# A nanobody against a putative pre-16S rRNA nuclease

We start with a 113-residue nanobody that lies across a largely hydrophobic surface of a putative pre-16S rRNA nuclease from the Bacteroidota/Chlorobiota group, possibly a single domain of that protein. Every structure and every effect on binding here is computed rather than measured.

The target: MSTLSSEARVVGIDVGTKRVGVAVADPLRLFAQPHGTYAPDEALDVLQALRDADGIARIVVGWPLTEEGTAEEATEMVEAYVERIREALGTVEVAREDERYTSEIAKDLLREAGVSQPGRYDKGRVDAAAAAVILQGFLNRTG

The starting binder: QVQLQESGGGLVQPGGSLRLSCAASGTTVSLNIMGWYRQAPGKERELVASIFNWGMTLYAESVEGRFTISRDNVKNTLYLQMNSLKPEDTAMYYCRDFNTNSWGQGTQVTVSS

Computed backbone of the complex, before any changes:
């Protein structure tokens, strides 16, 4: 068994129609850090570069569910993007991070800051931060 | 269980400074999104500042440039440095851990001459 897979990076993404936020965990999988915000095609290139440089053990995807557990249009968009990831990266483990609970308020604060103070908290910075919130939630639960 | 204990509040004159502390147990400040809220009598609780595990900070517009949120990972403690205090900063200040949705019991800050 190769130890490369246990040291490969865990990556978080926040999928949108026009922008994809990307975050990466440190090699020890303790801390998530924003990586950047990219157009959807560009983010696939970034993921390929991350895989080629360090390996990717898992991609954590924010899953936009309602409190009833449904969010049909947003879910379909996310599922479609996951399939594009699999096409671009080959076999990679994808984990869903349910956004309904503990991290939701933090993401709302980020979105609100981007609206109220757009010069200080631009959309790119906010989207990459949202991906890091998603990834950190996963790391805290599984770690 | 998570416990958050605020301290450092008090009475201060306008233009003065205070440093609030929030000692945490049962949670790790450096891994979580942490924040400070405040509530003046008869008003809703409002966000003052927050800090993300990677170091990004958010500030309410009313305190930007005057307040600084920070943390000490060894002491597992969150801080709020408050400078150039104004009477409208008078409130009960609360520490919050967003990941556990935990709150402290608050520390009073009163700014008056």
């Amino acid at each position: 068994m190769s130890t490369l897979s246990s040291e490969a990076r865990v990556v978080g993404i926040d999928v949108g129609t026009k922008r994809v936020g990307v975050a990466v965990a440190d090699p020890l999988r303790l801390f998530a850090q924003p990586h950047g915000t990219y157009a959807p095609d560009e983010a696939l290139d970034v993921l390929q570069a991350l895989r080629d440089a360090d390996g990717i053990a898992r991609i954590v995807v924010g899953w936009p569910l309602t409190e009833e557990g449904t969010a049909e249009e947003a879910t379909e968009m996310v599922e479609a993007y996951v399939e594009r990831i699999r096409e671009a990266l080959g076999t990679v483990e994808v984990a869903r991070e349910d956004e309904r609970y503990t991290s939701e308020i933090a993401k709302d604060l980020l979105r609100e800051a981007g609206v109220s103070q757009p010069g200080r908290y631009d959309k790119g910075r906010v989207d990459a931060a949202a991906a890091a919130v998603i990834l950190q939630g996963f790391l805290n639960r599984t770690g | 269980q998570v416990q958050l204990q605020e301290s450092g509040g008090g009475l201060v004159q306008p233009g003065g400074s205070l440093r609030l502390s929030c000692a945490a147990s049962g949670t790790t400040v450096s891994l979580n999104i942490m924040g400070w809220y405040r509530q003046a009598p008869g008003k809703e609780r409002e966000l003052v500042a927050s800090i993300f595990n990677w170091g990004m900070t958010l500030y309410a517009e009313s305190v930007e440039g005057r307040f600084t949120i920070s943390r000490d990972n060894v002491k597992n403690t969150l801080y709020l440095q408050m400078n150039s205090l104004k009477p409208e900063d008078t409130a009960m200040y609360y520490c919050r851990d967003f990941n556990t949705n935990s709150w402290g019991q608050g520390t009073q800050v009163t700014v008056s001459s």

Numbering runs sequentially along each chain, with no antibody scheme. The binder's CDR2 makes most of the contacts: F52, W54, M56 and L58 cover the target's helical surface around L109, L110, A129 and V133, with W54 reaching the strand at P34. CDR1 touches target F31, A106 and V133, and CDR3 rests near I105. At the edge, binder Y59 hydrogen-bonds through its backbone to the target's loop residues Q117 and Y121, and framework E64 forms a salt bridge with target R120. We compare each mutant with the best design so far, which we call the template.

1. Given W54L and N99Y, predicted binding drops sharply. In the template, binder W54 spans target Q33, P34, A129 and A132, while N99, in CDR3, only grazes target N140. The mutant has no reliable placement, so we cannot read its contacts. Leucine may be too small to cover the tryptophan's patch, though the tyrosine could also be responsible.

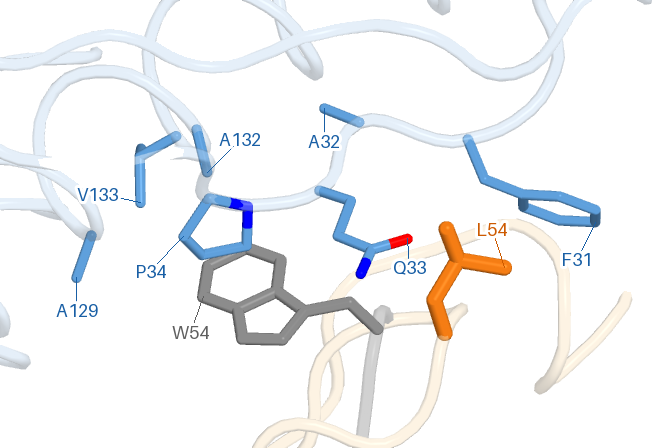
W54L near target Q33, P34, A129 and A132, with the old side chain in gray, the new one in orange and target residues in blue. The close-ups each come from a single predicted structure, whose polar contacts are dashed; some don't hold up in repeat predictions, and the text doesn't count them.

2. Predicted binding after L58D and F98Y is worse than the template's. Binder L58 lies against target L109, L110 and Y121, and F98 against I105, A106 and L109. Again no dependable pose emerges. Both mutations bring polar groups to greasy surfaces, and burying the aspartate's charge would plausibly be costly.

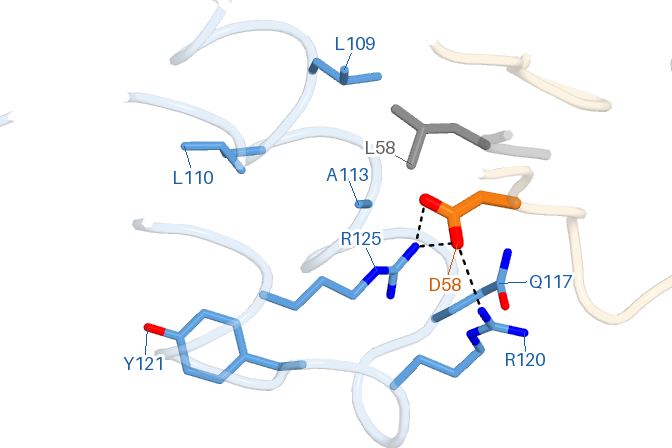
L58D with target L109, L110, A113 and Y121.

3. Together, W54M and N99Q render the binder much less sticky in the prediction. The model cannot settle on a pose. Methionine is hydrophobic but lacks the flat face that binder W54 lays over target P34 and A132. Since N99 hardly engages the target, we suspect position 54, without being able to separate the two.

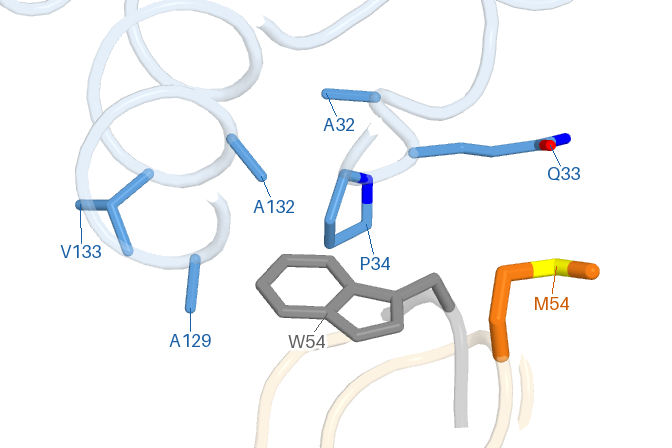
W54M with target Q33, P34, A129 and A132.

4. We make two changes, N53S and N99D, and the predicted outcome is an improvement. Binder S53 gives up the asparagine's hydrogen bond to the backbone of target A32 but keeps the one to Q136. D99 now sits against target T102. Elsewhere, the backbone of binder L31 gains a hydrogen bond to target N140, while L47 leaves target L109. The smaller serine may let the loops settle differently, though either mutation could be responsible. This mutant becomes the template.

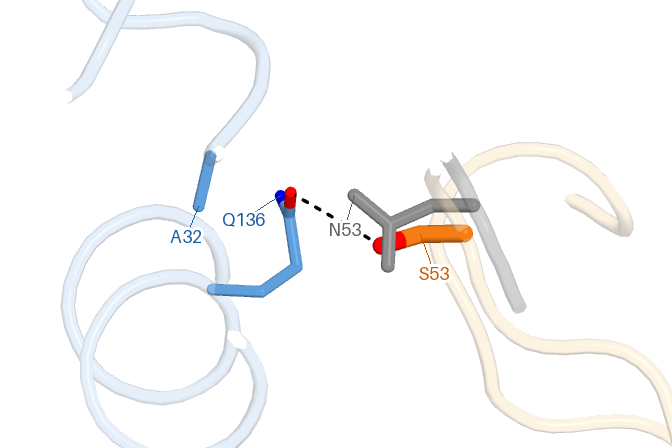
N53S with target A32 and Q136.

5. The L31T and F52L mutant's engagement with the target is predicted to fade markedly. Binder L31 touches target F31 and bonds to N140, whereas threonine merely brushes N140. Binder F52 bridges target L110 and V133, whereas leucine reaches only L110. The hydrogen bond from binder S53 to target Q136 goes too. Both replacements seem too short for the surfaces they inherit.

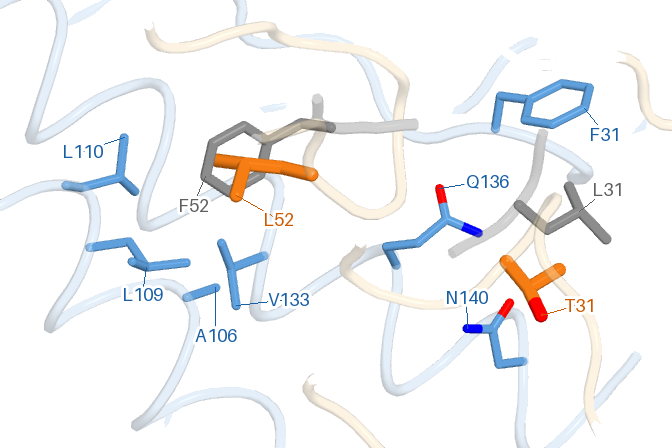
F52L and L31T with target F31, L110, V133 and N140.

6. With F52H and F98V, computed binding falls steeply. No trustworthy pose remains. Histidine keeps a ring at binder position 52 but puts polar nitrogens between target L110 and V133, which may suit them poorly. Valine shrinks the side chain facing target I105 and L109, and this pair cannot tell us its separate effect.

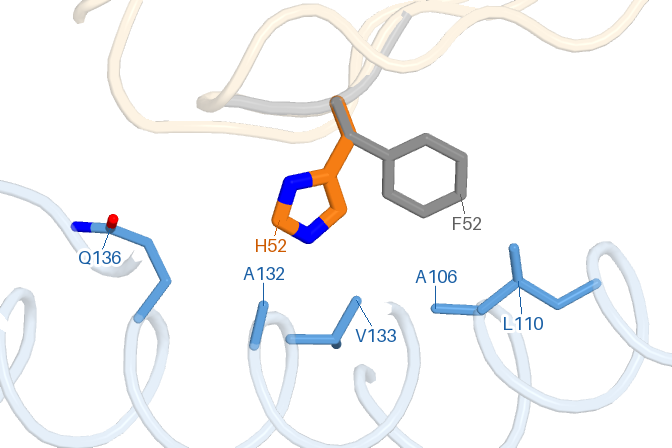
F52H, laid onto the template's pose, with target A106, L110 and V133.

7. After M56F and N101D, modelled binding is far worse than the template's. Binder M56 fits among target L110, R125 and A129, while N101, in CDR3, has no lasting contact. The mutant cannot be placed with confidence. A rigid ring may not fit where a flexible methionine does, although the added charge remains a suspect.

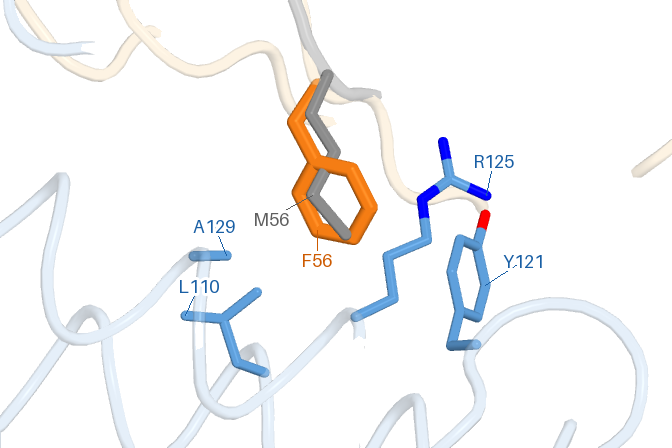
M56F, laid onto the template's pose, with target L110, Y121, R125 and A129.

8. F52L and D99N leave the binder much less sticky, by prediction. Binder L52 again holds target L110 and loses V133, and N99 all but lets go of target T102. The binder's hydrogen bonds to target N140 and Q136 disappear. Seeing a similar loss alongside two different partner mutations suggests that position 52 needs phenylalanine's reach.

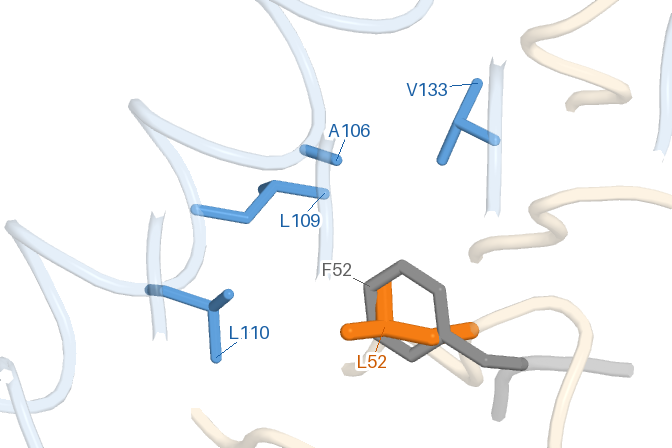
F52L with target A106, L109, L110 and V133.

9. Next come N32Y and L58F, and the computed result is a large decline. Binder Y32 reaches target V133 and Q136, where asparagine only skimmed N140. But F58 trades the leucine's hold on target L110, A113 and Y121 for E112, keeping L109. The binder shifts, pulling its L31 off target F31 and its F52 off V133. The extra bulk seems to buy new contacts at the expense of established ones.

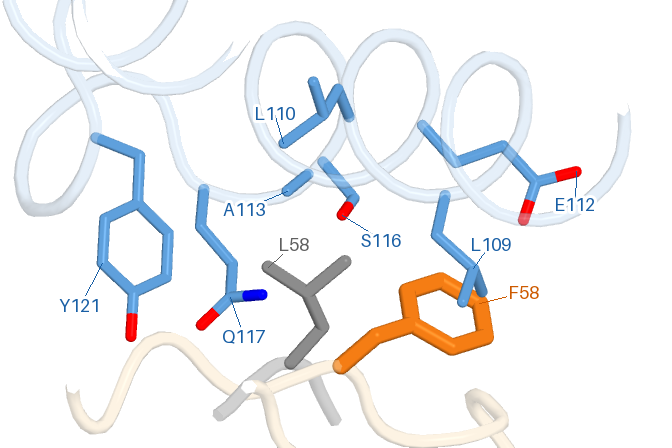
L58F with target L109, L110, E112, A113 and Y121.

10. With M56Y and F98Y, we expect engagement to weaken greatly. There is no credible pose to inspect. This is another ring in place of binder M56, beside target L110 and R125, and another hydroxyl at position 98, beside target I105 and L109. Each echoes an earlier decline, but neither is tested alone.

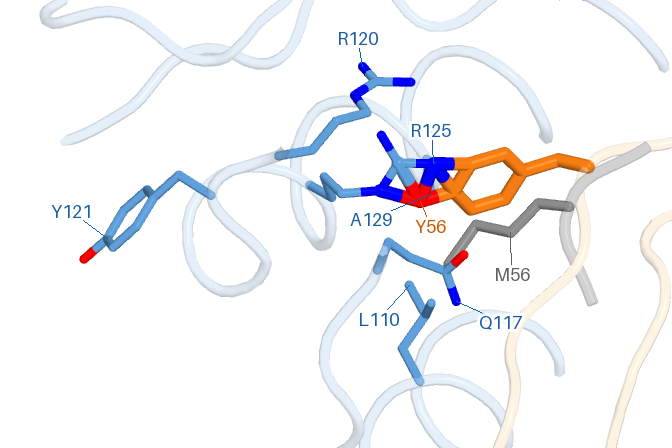
M56Y with target L110, Y121, R125 and A129.

11. Given W54I and D99S, predicted binding drops. Binder I54 keeps target A129, A132 and V133 and adds Q136, but loses P34. S99 scarcely touches target T102. New contacts appear, including binder F52 with target A106, yet S53 parts from target Q136 and L31 from target F31. A branched side chain apparently covers the helix without bridging to the strand.

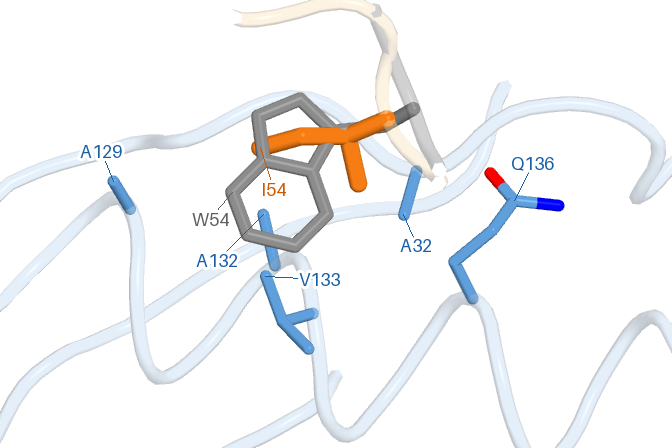
W54I, with the old binder laid onto the new pose, near target A129, A132, V133 and Q136.

12. Modelled binding after W54F and L58I is better than the template's. Binder F54 preserves the tryptophan's contacts with target P34, A129, A132 and V133, so a smaller ring seems sufficient. I58 stays against target L110, A113 and Y121 while releasing L109, and binder M56 moves from target A129 to Y121. These modest differences do not clearly explain the gain. We carry both mutations into the template.

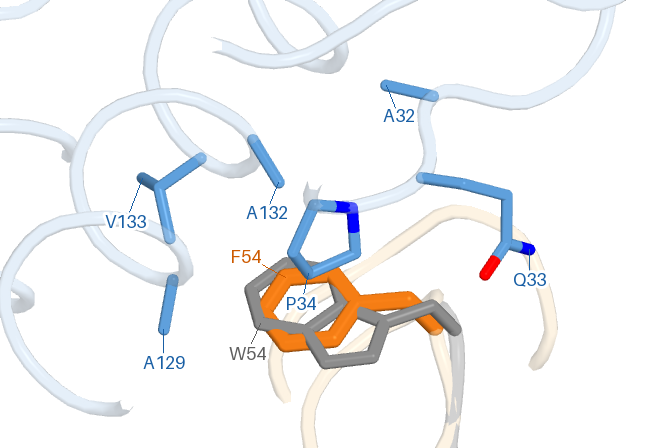
W54F with target P34, A129, A132 and V133.

13. In the model, L31E and F52W make the binder far less sticky. Binder E31 loses target F31 and N140 and finds no stable partner. W52 adds target A106 and L109 to its contacts, but the pose moves: binder Y37 meets target E112, while F54 comes away from P34. The larger ring may displace the binder, and glutamate is a poor chemical match for the target's phenylalanine.

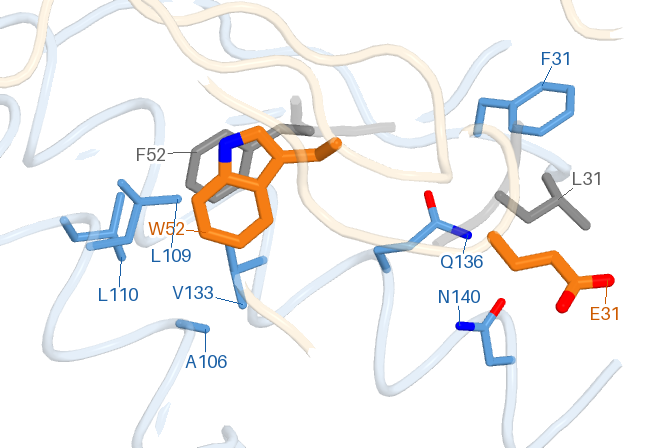
F52W and L31E with target F31, A106, L109, L110, V133 and N140.

14. We introduce I33T and F98V, and the predicted outcome is an improvement. Binder T33 touches target A106, where isoleucine touched V133. V98 keeps target I105 and L109 and adds A106. Binder L47, F52 and R96 also gain contacts, with target L109, A106 and I105 respectively. Smaller side chains may let this helix sit closer. Valine's success in this company points to the histidine as the likelier problem in mutant 6. This is our new template.

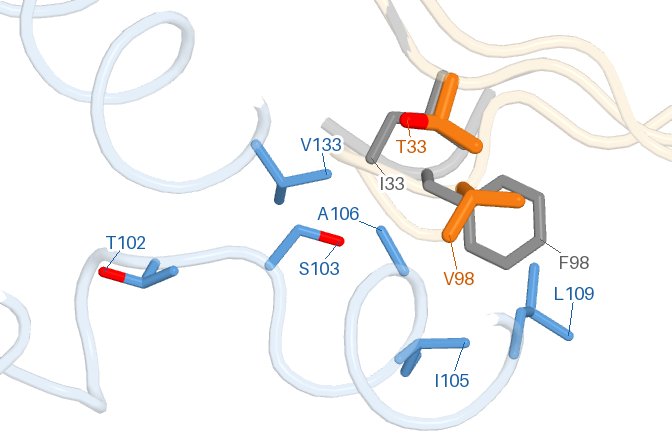
F98V and I33T with target I105, A106, L109 and V133.

15. With F54W and I58L, predicted engagement fades dramatically. The binder slides into a different pose. Its W54 leaves target P34, A129 and A132 for F31, Q136 and the backbone of A32, keeping V133. Its L58 abandons target L109, L110 and A113, touching Y121 and R125 instead. CDR1 loses its hydrogen bonds to target N140. Restoring these original residues supports the phenylalanine and isoleucine as a pair.

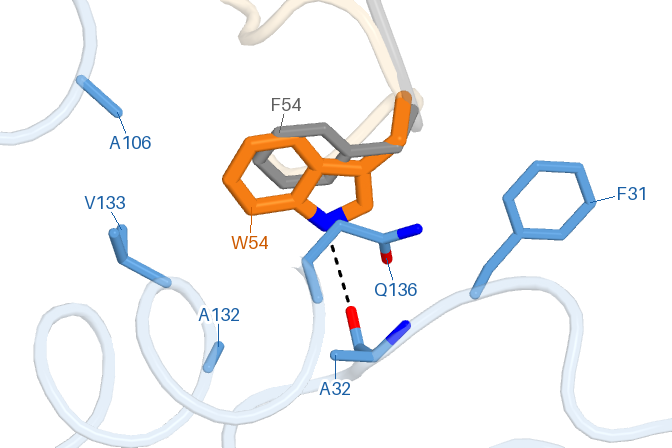
F54W, with the old binder laid onto the new pose, near target F31, A32, V133 and Q136.

16. Given L31M and N101D, computed binding drops a long way. Binder M31 still touches target F31, but neither it nor N32 now bonds to target N140. D101 loses the asparagine's faint contact with target I105. Binder T33 and S53 also leave target A106 and Q136. Methionine may seat CDR1 differently, though N101D has now accompanied two large declines.

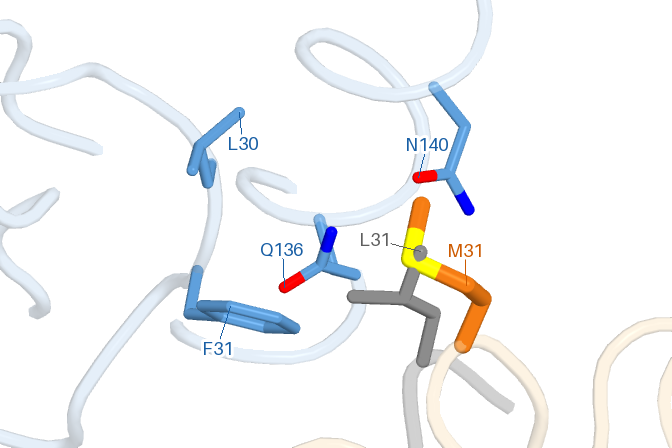
L31M with target L30, F31, Q136 and N140.

17. Predicted binding after F52I and F54P is far worse than the template's. Binder I52 touches target L109 and L110 but loses A106 and V133. P54 retreats to target F31 and A32, giving up the phenylalanine's whole patch. Removing both rings probably hollows out the interface, and proline may also distort CDR2.

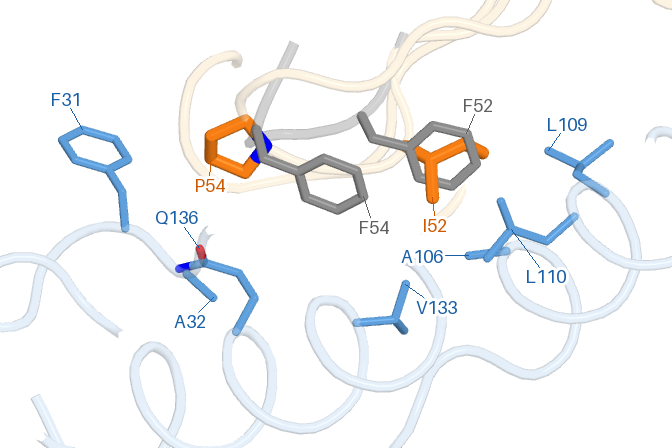
F54P and F52I with target F31, A32, A106, L110 and V133.

The best design is therefore mutant 14, carrying I33T, N53S, W54F, L58I, F98V and N99D. It is predicted to bind far better than the starting nanobody, with a confidently modelled interface.

Its sequence: QVQLQESGGGLVQPGGSLRLSCAASGTTVSLNTMGWYRQAPGKERELVASIFSFGMTIYAESVEGRFTISRDNVKNTLYLQMNSLKPEDTAMYYCRDVDTNSWGQGTQVTVSS

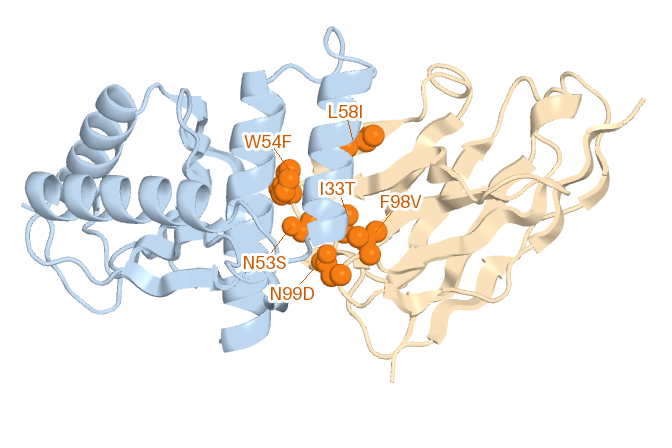
The final complex, with the target in pale blue, the binder in pale orange and side chains that differ from the start as orange spheres.

So what does this target want? With the caveat that every mutation comes paired with another, the predictions favor a closely fitted hydrophobic center in the binder's CDR2. That means F52 bridging target L110 and V133, F54 spanning P34 and the helix at A129 to V133, a flexible M56 beside R125, and I58 against L109, L110, A113 and Y121. They also favor compact binder residues, T33 and V98, facing the helix around target A106, and L31 against target F31.

Around that center, the favored design has a polar rim. Binder L31's backbone and N32 bond to target N140, a small S53 sits against Q136, and D99 bonds to S103. The backbone of binder Y59 holds target Q117 and Y121, and E64 pairs with R120.

The predictions advise against replacing the binder's F52, losing the ring at 54, putting aromatics at 56 or 58, or placing charge against hydrophobic patches. Tyrosine at 32 or 98 and aspartate at 101 also appear only in mutants that decline. Above all, they disfavor added bulk that wins a local contact but moves the rest of the binder out of place.